Client: The target is an SGNH/GDSL hydrolase family protein from Burkholderiales.

Target sequence: MLLAAKFALGPVLLRQGRAVRRTALRLPEPAGPRHGVAGGGEPRLRLLLVGDSSAAGVGLQHQSQALALPLANVLAQRLDGAVAWQLLAETGLDTRGAQALVGRSDVAAADVVVTVLGVNDVTSQQAARGFVAETARLWTQVRQRTGARWAVVCGLPPMELLTAMPQPLRWYLGRYASGLDAALRGWAGDEGLGFCSLHWAADPSLLAPDGFHPGAALYPLWAQRLADLIAGERARWAPP

Starting minibinder: DDDPDEAFNRLMRIFFGNDDAEEARRDFERFLRELRERYPDLDFDELRRIYLPELDELFSDNGRFADVF

This is the structural model for those sequences.
């Protein structure tokens, strides 16, 4: 009974998904640098961010309003020195796609990696076990390429609040995202890595005009939370 | 594997996560064969009737939801 009712729901979800694709407001990726050094003085930290449209800052005018550059600036201020940073991000990437992007990119040495992925693993329906496996492969790849000693894995947003999607699709994807988020959180904990939850962002007013991507007000809050995690971990590192 | 939610998610992945209609068709038929082993009393003719039109939509243009974001 329950399974039969679920199968009857399927065509509704599929038609809604196609309708969202046809009507989605498409926002451009912002201008500005995708690598640099924040602050000056003593070299303190090297960051690599790997992610999708949210990491790229879709819907914003410049990288200074997005994630990577504000995070680097906050850390430079907190660590009283220079923070090198690099962003590898593209709209539409799932976690396997992020591996491909890393593979075809020049990747600088880093101390800490931040990942911003998962939404496209939800929309392509990657199973939780597969999502974790692909995330683990990405971490292994990036660790080898950069020499990084730690990573912060960002969780999935509360997708049940994304106004870009009609019901019941929004409810279905929200439940799916919650499952992937829990699996990702568990994996990060088991690996001794950081996990930056996005459950605090459960406010539709923090969305971009497309009803899907983070809005301008979300990014500074996100950068502060990542900076807290990264500075906290770095403080535990033994002096060279 | 035994969870009805997992079976439904696998079915949805065939349509949301596939970018090749022929591969989706093969995956759908494989899914039905595996599902019959666990739930032999389901009406598989009805499942084909419900979902085959959705497979045909994969040919018409780029209907794949995963490319939206």

Consultant: Every structure here, and every rise, fall or lack of change in binding, is computed rather than measured.

Client: What does N to Q at position 9, in the binder's first helix, do?

Consultant: Computed binding stays about level. The binder's N9 hydrogen-bonds to target Y172 and rests against Y176. Glutamine carries the same amide one carbon farther out, keeping the Y176 contact but losing the bond. Binder D5 also loses its salt bridge to target R175. The starting design remains the incumbent.

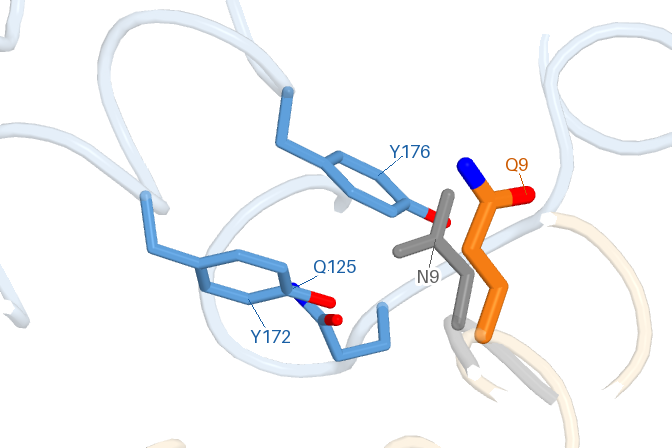
N to Q at position 9, with the old side chain gray, the new one orange, and target Q125, Y172 and Y176 blue. Here and below, any dashes link polar atoms that lie close in one sampled model; a bond that most other predictions lack is treated as absent in the text.

Client: And F to W at position 16, in the same helix?

Consultant: Computed binding goes up. Binder F16 touches target L14 and Q125, and tryptophan keeps both while reaching L13, L169 and Y172. Its larger ring probably buries more of this mostly hydrophobic patch. This mutant becomes the incumbent.

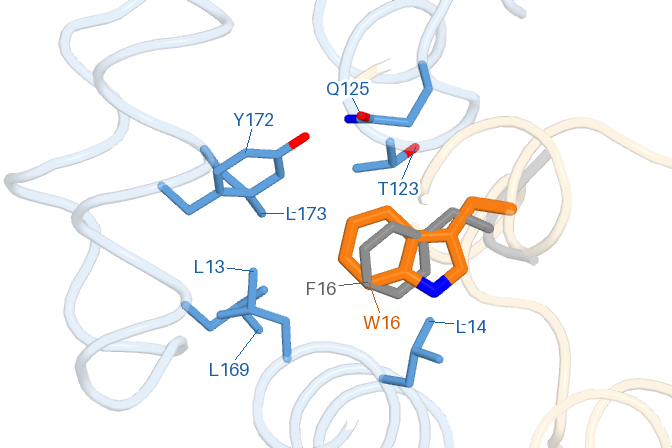
F to W at position 16, among target L13, L14, Q125, L169 and Y172.

Client: What about L to D at position 58 with A to K at position 66?

Consultant: The pair raises computed binding. In the binder's third helix, L58 has no stable partner, whereas D58 forms a salt bridge with target R18. In the binder's tail loop, K66 keeps alanine's contact with target S124 but loses a backbone hydrogen bond to T123. Charge pairing is a plausible reason for the gain, though neither mutation is tested alone. Both are carried forward.

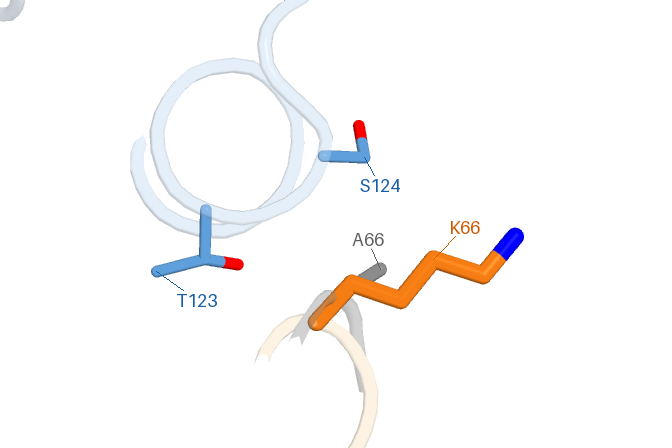
A to K at position 66, beside target T123 and S124.

Client: How does N to Q at position 9 fare on this incumbent?

Consultant: Computed binding hardly moves. Glutamine again stays against target Y176 and gives up the hydrogen bond to Y172, which suggests that this bond contributes little. The incumbent keeps N9.

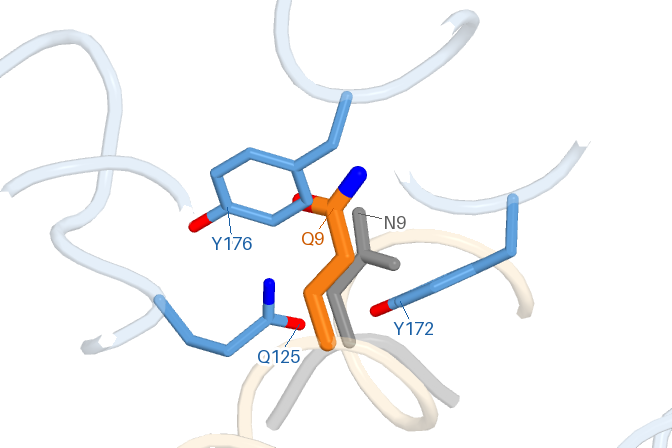
N to Q at position 9, near target Q125, Y172 and Y176.

Client: Suppose we combine M to Y at position 12, W to V at position 16 and L to F at position 35?

Consultant: Computed binding falls steeply. In the incumbent, M12 and W16 both cover target L13, L14, Q125 and Y172, while binder L35, in the second helix, meets target F7. The mutant cannot be placed reliably, so its contacts are unknown. Valine may leave a gap, and the new rings may crowd their neighbours, but these effects cannot be separated. None of the mutations is kept.

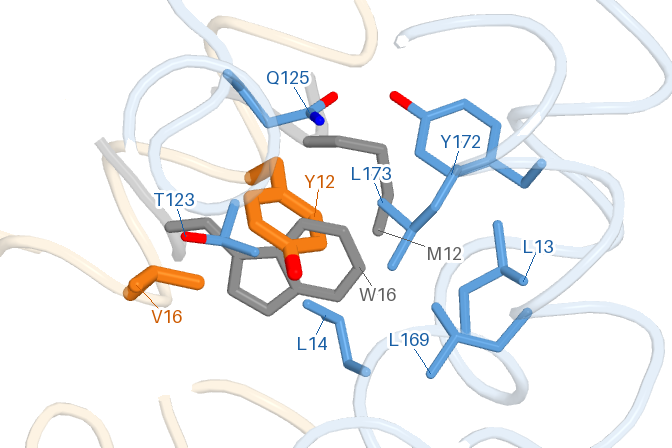
W to V at position 16 and M to Y at position 12, with target L13, L14, Q125 and Y172.

Client: What comes of R to D at position 13, Y to F at position 39 and Y to H at position 51?

Consultant: A large drop in computed binding, so the incumbent stands. Binder R13 lies against target Q125, and binder Y39 against target L3. From the third helix, binder Y51 spans target F7, G10, P11 and L14 and hydrogen-bonds to the F7 backbone. The shorter, more polar histidine might manage neither job, but the mutant's position is too uncertain to tell, and the charge reversal at 13 or the missing hydroxyl at 39 could also matter.

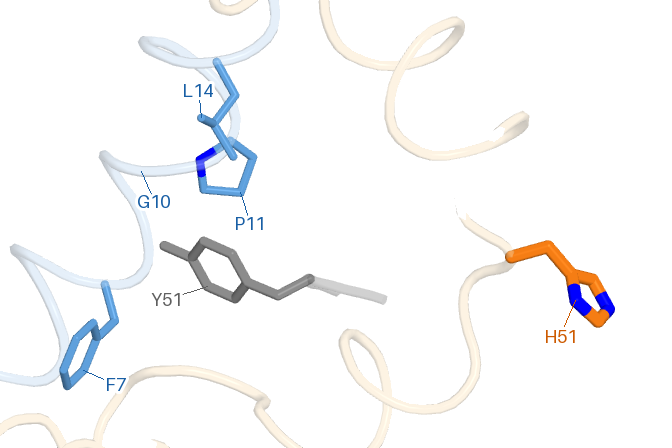
Y to H at position 51, with the mutant overlaid on the earlier design's pose beside target F7, G10, P11 and L14.

Client: And R to S at position 13, D to A at position 58 and F to R at position 65?

Consultant: Computed binding goes down. Binder S13 still touches target Q125, but alanine at 58 cannot keep the salt bridge to target R18. In the tail, binder F65 nestles among target G17, V20, T123, L169 and L173, whereas arginine only grazes target R21. Losing the charge pair and losing that hydrophobic packing may both contribute. The incumbent is unchanged.

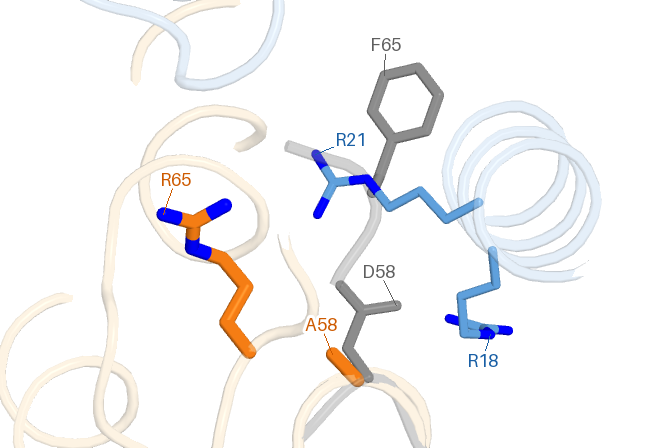
F to R at position 65 and D to A at position 58, with the old binder overlaid on the new pose near target R18 and R21.

Client: How about P to F at position 4, Y to I at position 51 and F to H at position 65?

Consultant: These send computed binding far down, and none is retained. Binder P4, early in the first helix, touches target L3 and K6 in the incumbent, but no dependable arrangement emerges for the mutant. Isoleucine lacks the hydroxyl for bonding to the target's F7 backbone, and histidine is more polar than the ring it replaces beside target V20. Either could hurt, as could the added bulk at 4.

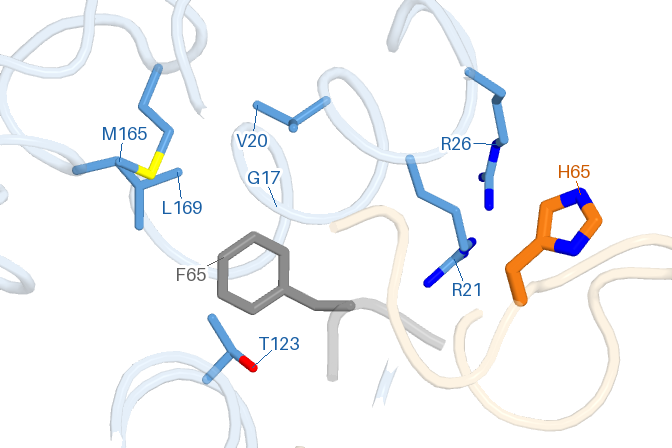
F to H at position 65, with the mutant overlaid on the earlier design's pose near target G17, V20, T123 and L169.

Client: What happens with E to N at position 57 and G to A at position 63?

Consultant: Computed binding drops sharply. Binder N57 still touches target R18 but lacks glutamate's negative charge, and binder A63 loses glycine's backbone hydrogen bond to target R21. The salt bridge from binder D58 to target R18 also disappears. The loop may need glycine's flexibility, or these arginines may favor the extra acid nearby. The incumbent keeps E57 and G63.

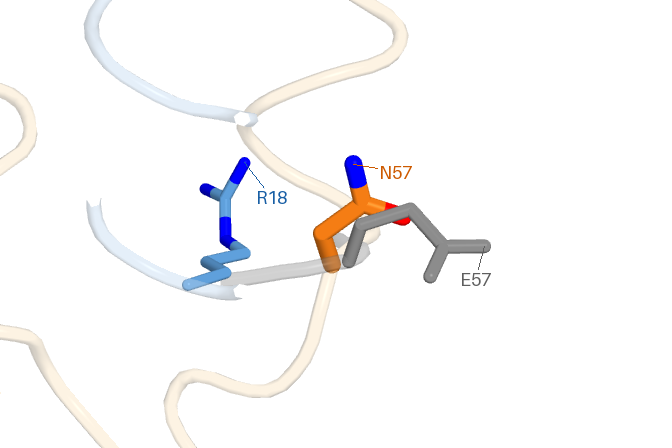
E to N at position 57, beside target R18.

Client: What about N to Q at position 9, R to H at position 13 and F to W at position 65?

Consultant: Together they bring computed binding up. Binder Q9 now hydrogen-bonds to the backbone of target Q125 and touches A127 and Y176. Binder H13 keeps arginine's contact with target Q125 and adds a bond to the S124 backbone. Binder W65 retains most of phenylalanine's partners, exchanging target L173 for R21, which also gains a salt bridge from binder D58. Since Q9 alone makes little difference, the benefit probably lies in the other mutations or the combination. All three enter the incumbent.

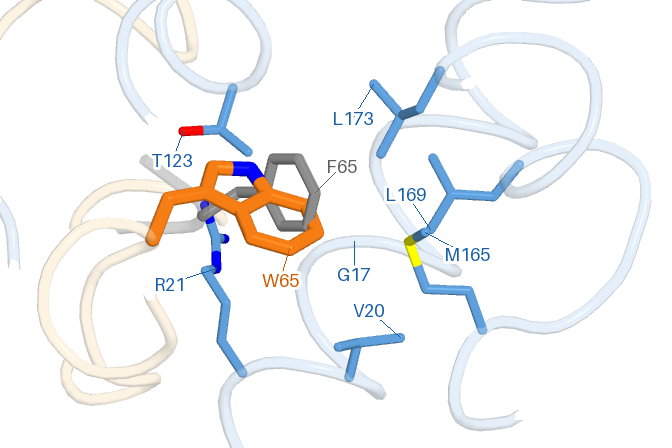
F to W at position 65, among target G17, V20, R21, T123 and L169.

Client: And F to Y at position 8, R to Q at position 64 and K to G at position 66?

Consultant: Computed binding goes down a long way. Binder F8, in the first helix, contacts target K6, F7, G10, L13 and Y172. Tyrosine loses G10 and L13, perhaps because its hydroxyl fits poorly in this nonpolar spot, and binder P4 comes away from target L3 and K6. Position 64 only brushes target R21 either way, while binder G66 swaps packing against target G92 for a bond between backbones. No single cause is isolated, and the incumbent stays.

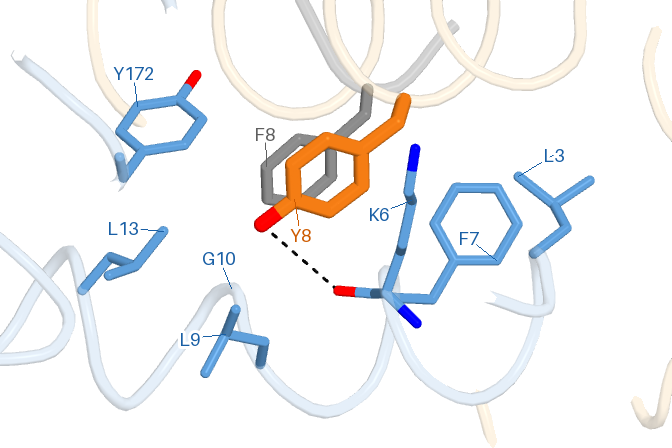
F to Y at position 8, with target K6, F7, G10, L13 and Y172.

Client: What do F to S at position 15 and W to Q at position 65 do?

Consultant: They lower computed binding greatly. Binder S15 still meets target L14, though with much less nonpolar surface than phenylalanine. Binder Q65 touches target R21 and forms a backbone hydrogen bond with it, but abandons target G17, V20, T123 and L169. Smaller polar groups seem unable to replace this pair of rings, so both rings remain.

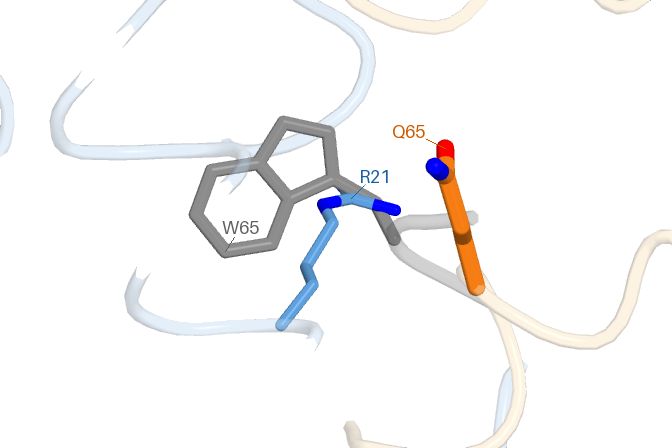
W to Q at position 65, with the old binder overlaid on the new pose beside target R21.

Client: What about V to I at position 68, in the tail?

Consultant: Computed binding is essentially unchanged. Like valine, isoleucine sits against target R21, A24 and F212 and makes a backbone hydrogen bond to H213. The extra carbon appears to be tolerated without adding anything, and the incumbent keeps V68.

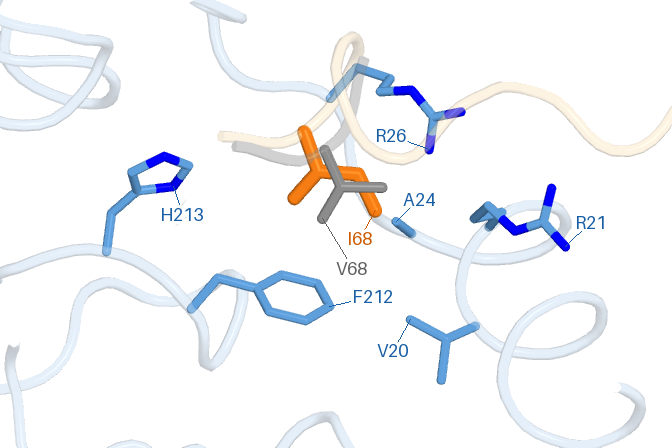
V to I at position 68, near target R21, A24, F212 and H213.

Client: And D to S at position 61 together with V to I at position 68?

Consultant: Computed binding holds steady. Neither aspartate nor serine at binder loop position 61 has a lasting target contact, and I68 again repeats valine's contacts. Binder K66 and F69 gain backbone bonds to target G92 and S53, respectively, with no evident benefit. Neither mutation is adopted.

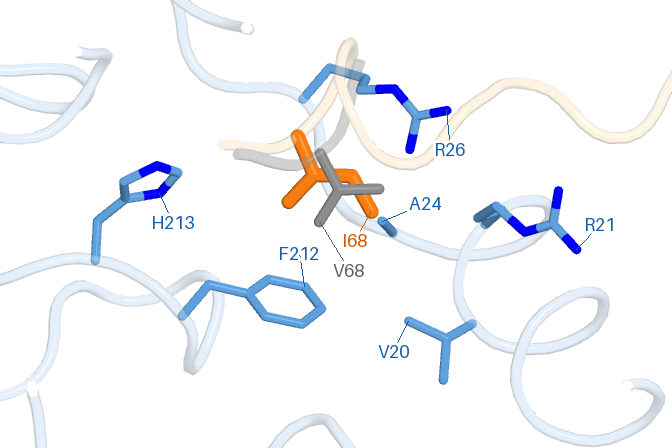
V to I at position 68, with target V20, R21, A24 and F212.

Client: How do W to F at position 16, W to F at position 65 and V to L at position 68 fare?

Consultant: Computed binding goes down. Binder F16 keeps target L14, S124 and Q125 but loses L13 and T123, consistent with the earlier advantage of tryptophan here. Binder F65 trades target R21 and L169 for M165 and L173, and binder L68 retains only target F212. Leucine branches farther from the backbone than valine or isoleucine and may fit less well, though its share of the loss is unknown. The incumbent stands.

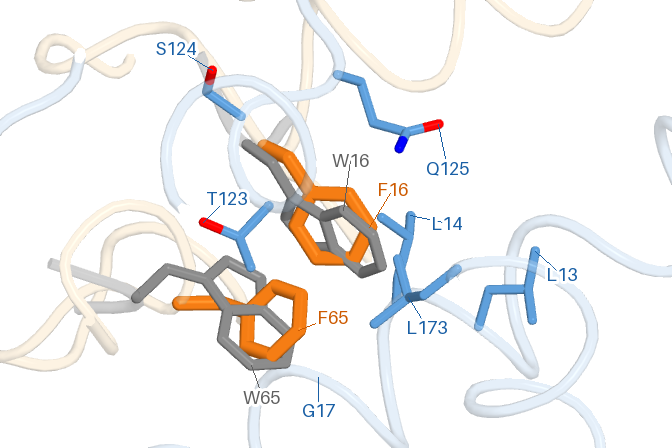
W to F at positions 65 and 16, among target L13, L14, G17, T123 and Q125.

Client: Which design comes out best overall?

Consultant: The incumbent carrying Q9, H13, W16, D58, W65 and K66. Its computed binding is far above that of the start, and its interface is predicted with confidence.

Final sequence: DDDPDEAFQRLMHIFWGNDDAEEARRDFERFLRELRERYPDLDFDELRRIYLPELDEDFSDNGRWKDVF

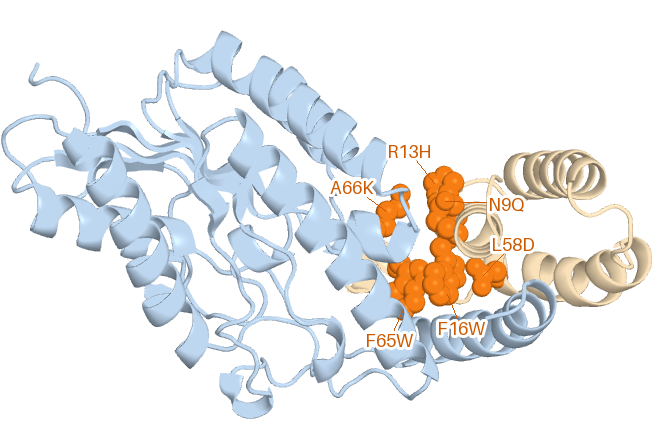
The whole final complex, with the target pale blue, the binder pale orange and side chains that differ from the start as orange spheres.

Client: So what does this target want from a binder?

Consultant: The predictions favor large hydrophobic side chains along the target helix bearing F7, G10, L13 and L14, supplied by binder F8, M12, F15, W16 and Y51. Tryptophan at 16 is the only gain traced to a single mutation. They also favor a large aromatic at binder position 65 against target G17, V20 and T123, and valine or isoleucine at 68 beside target A24 and F212.

Around that packing, the best model sets acidic binder residues at 54, 57 and 58 opposite target R15, R18 and R21, keeps glycine at binder position 63, and has hydrogen-bonding side chains at 9 and 13 facing the backbone of target Q125 and S124.

The predictions disfavor making the binder's aromatic positions smaller or more polar, removing the acids facing target R18, and replacing the loop glycine. Those warnings all come from mutants with several mutations, so they are firmer for the combinations than for any one position.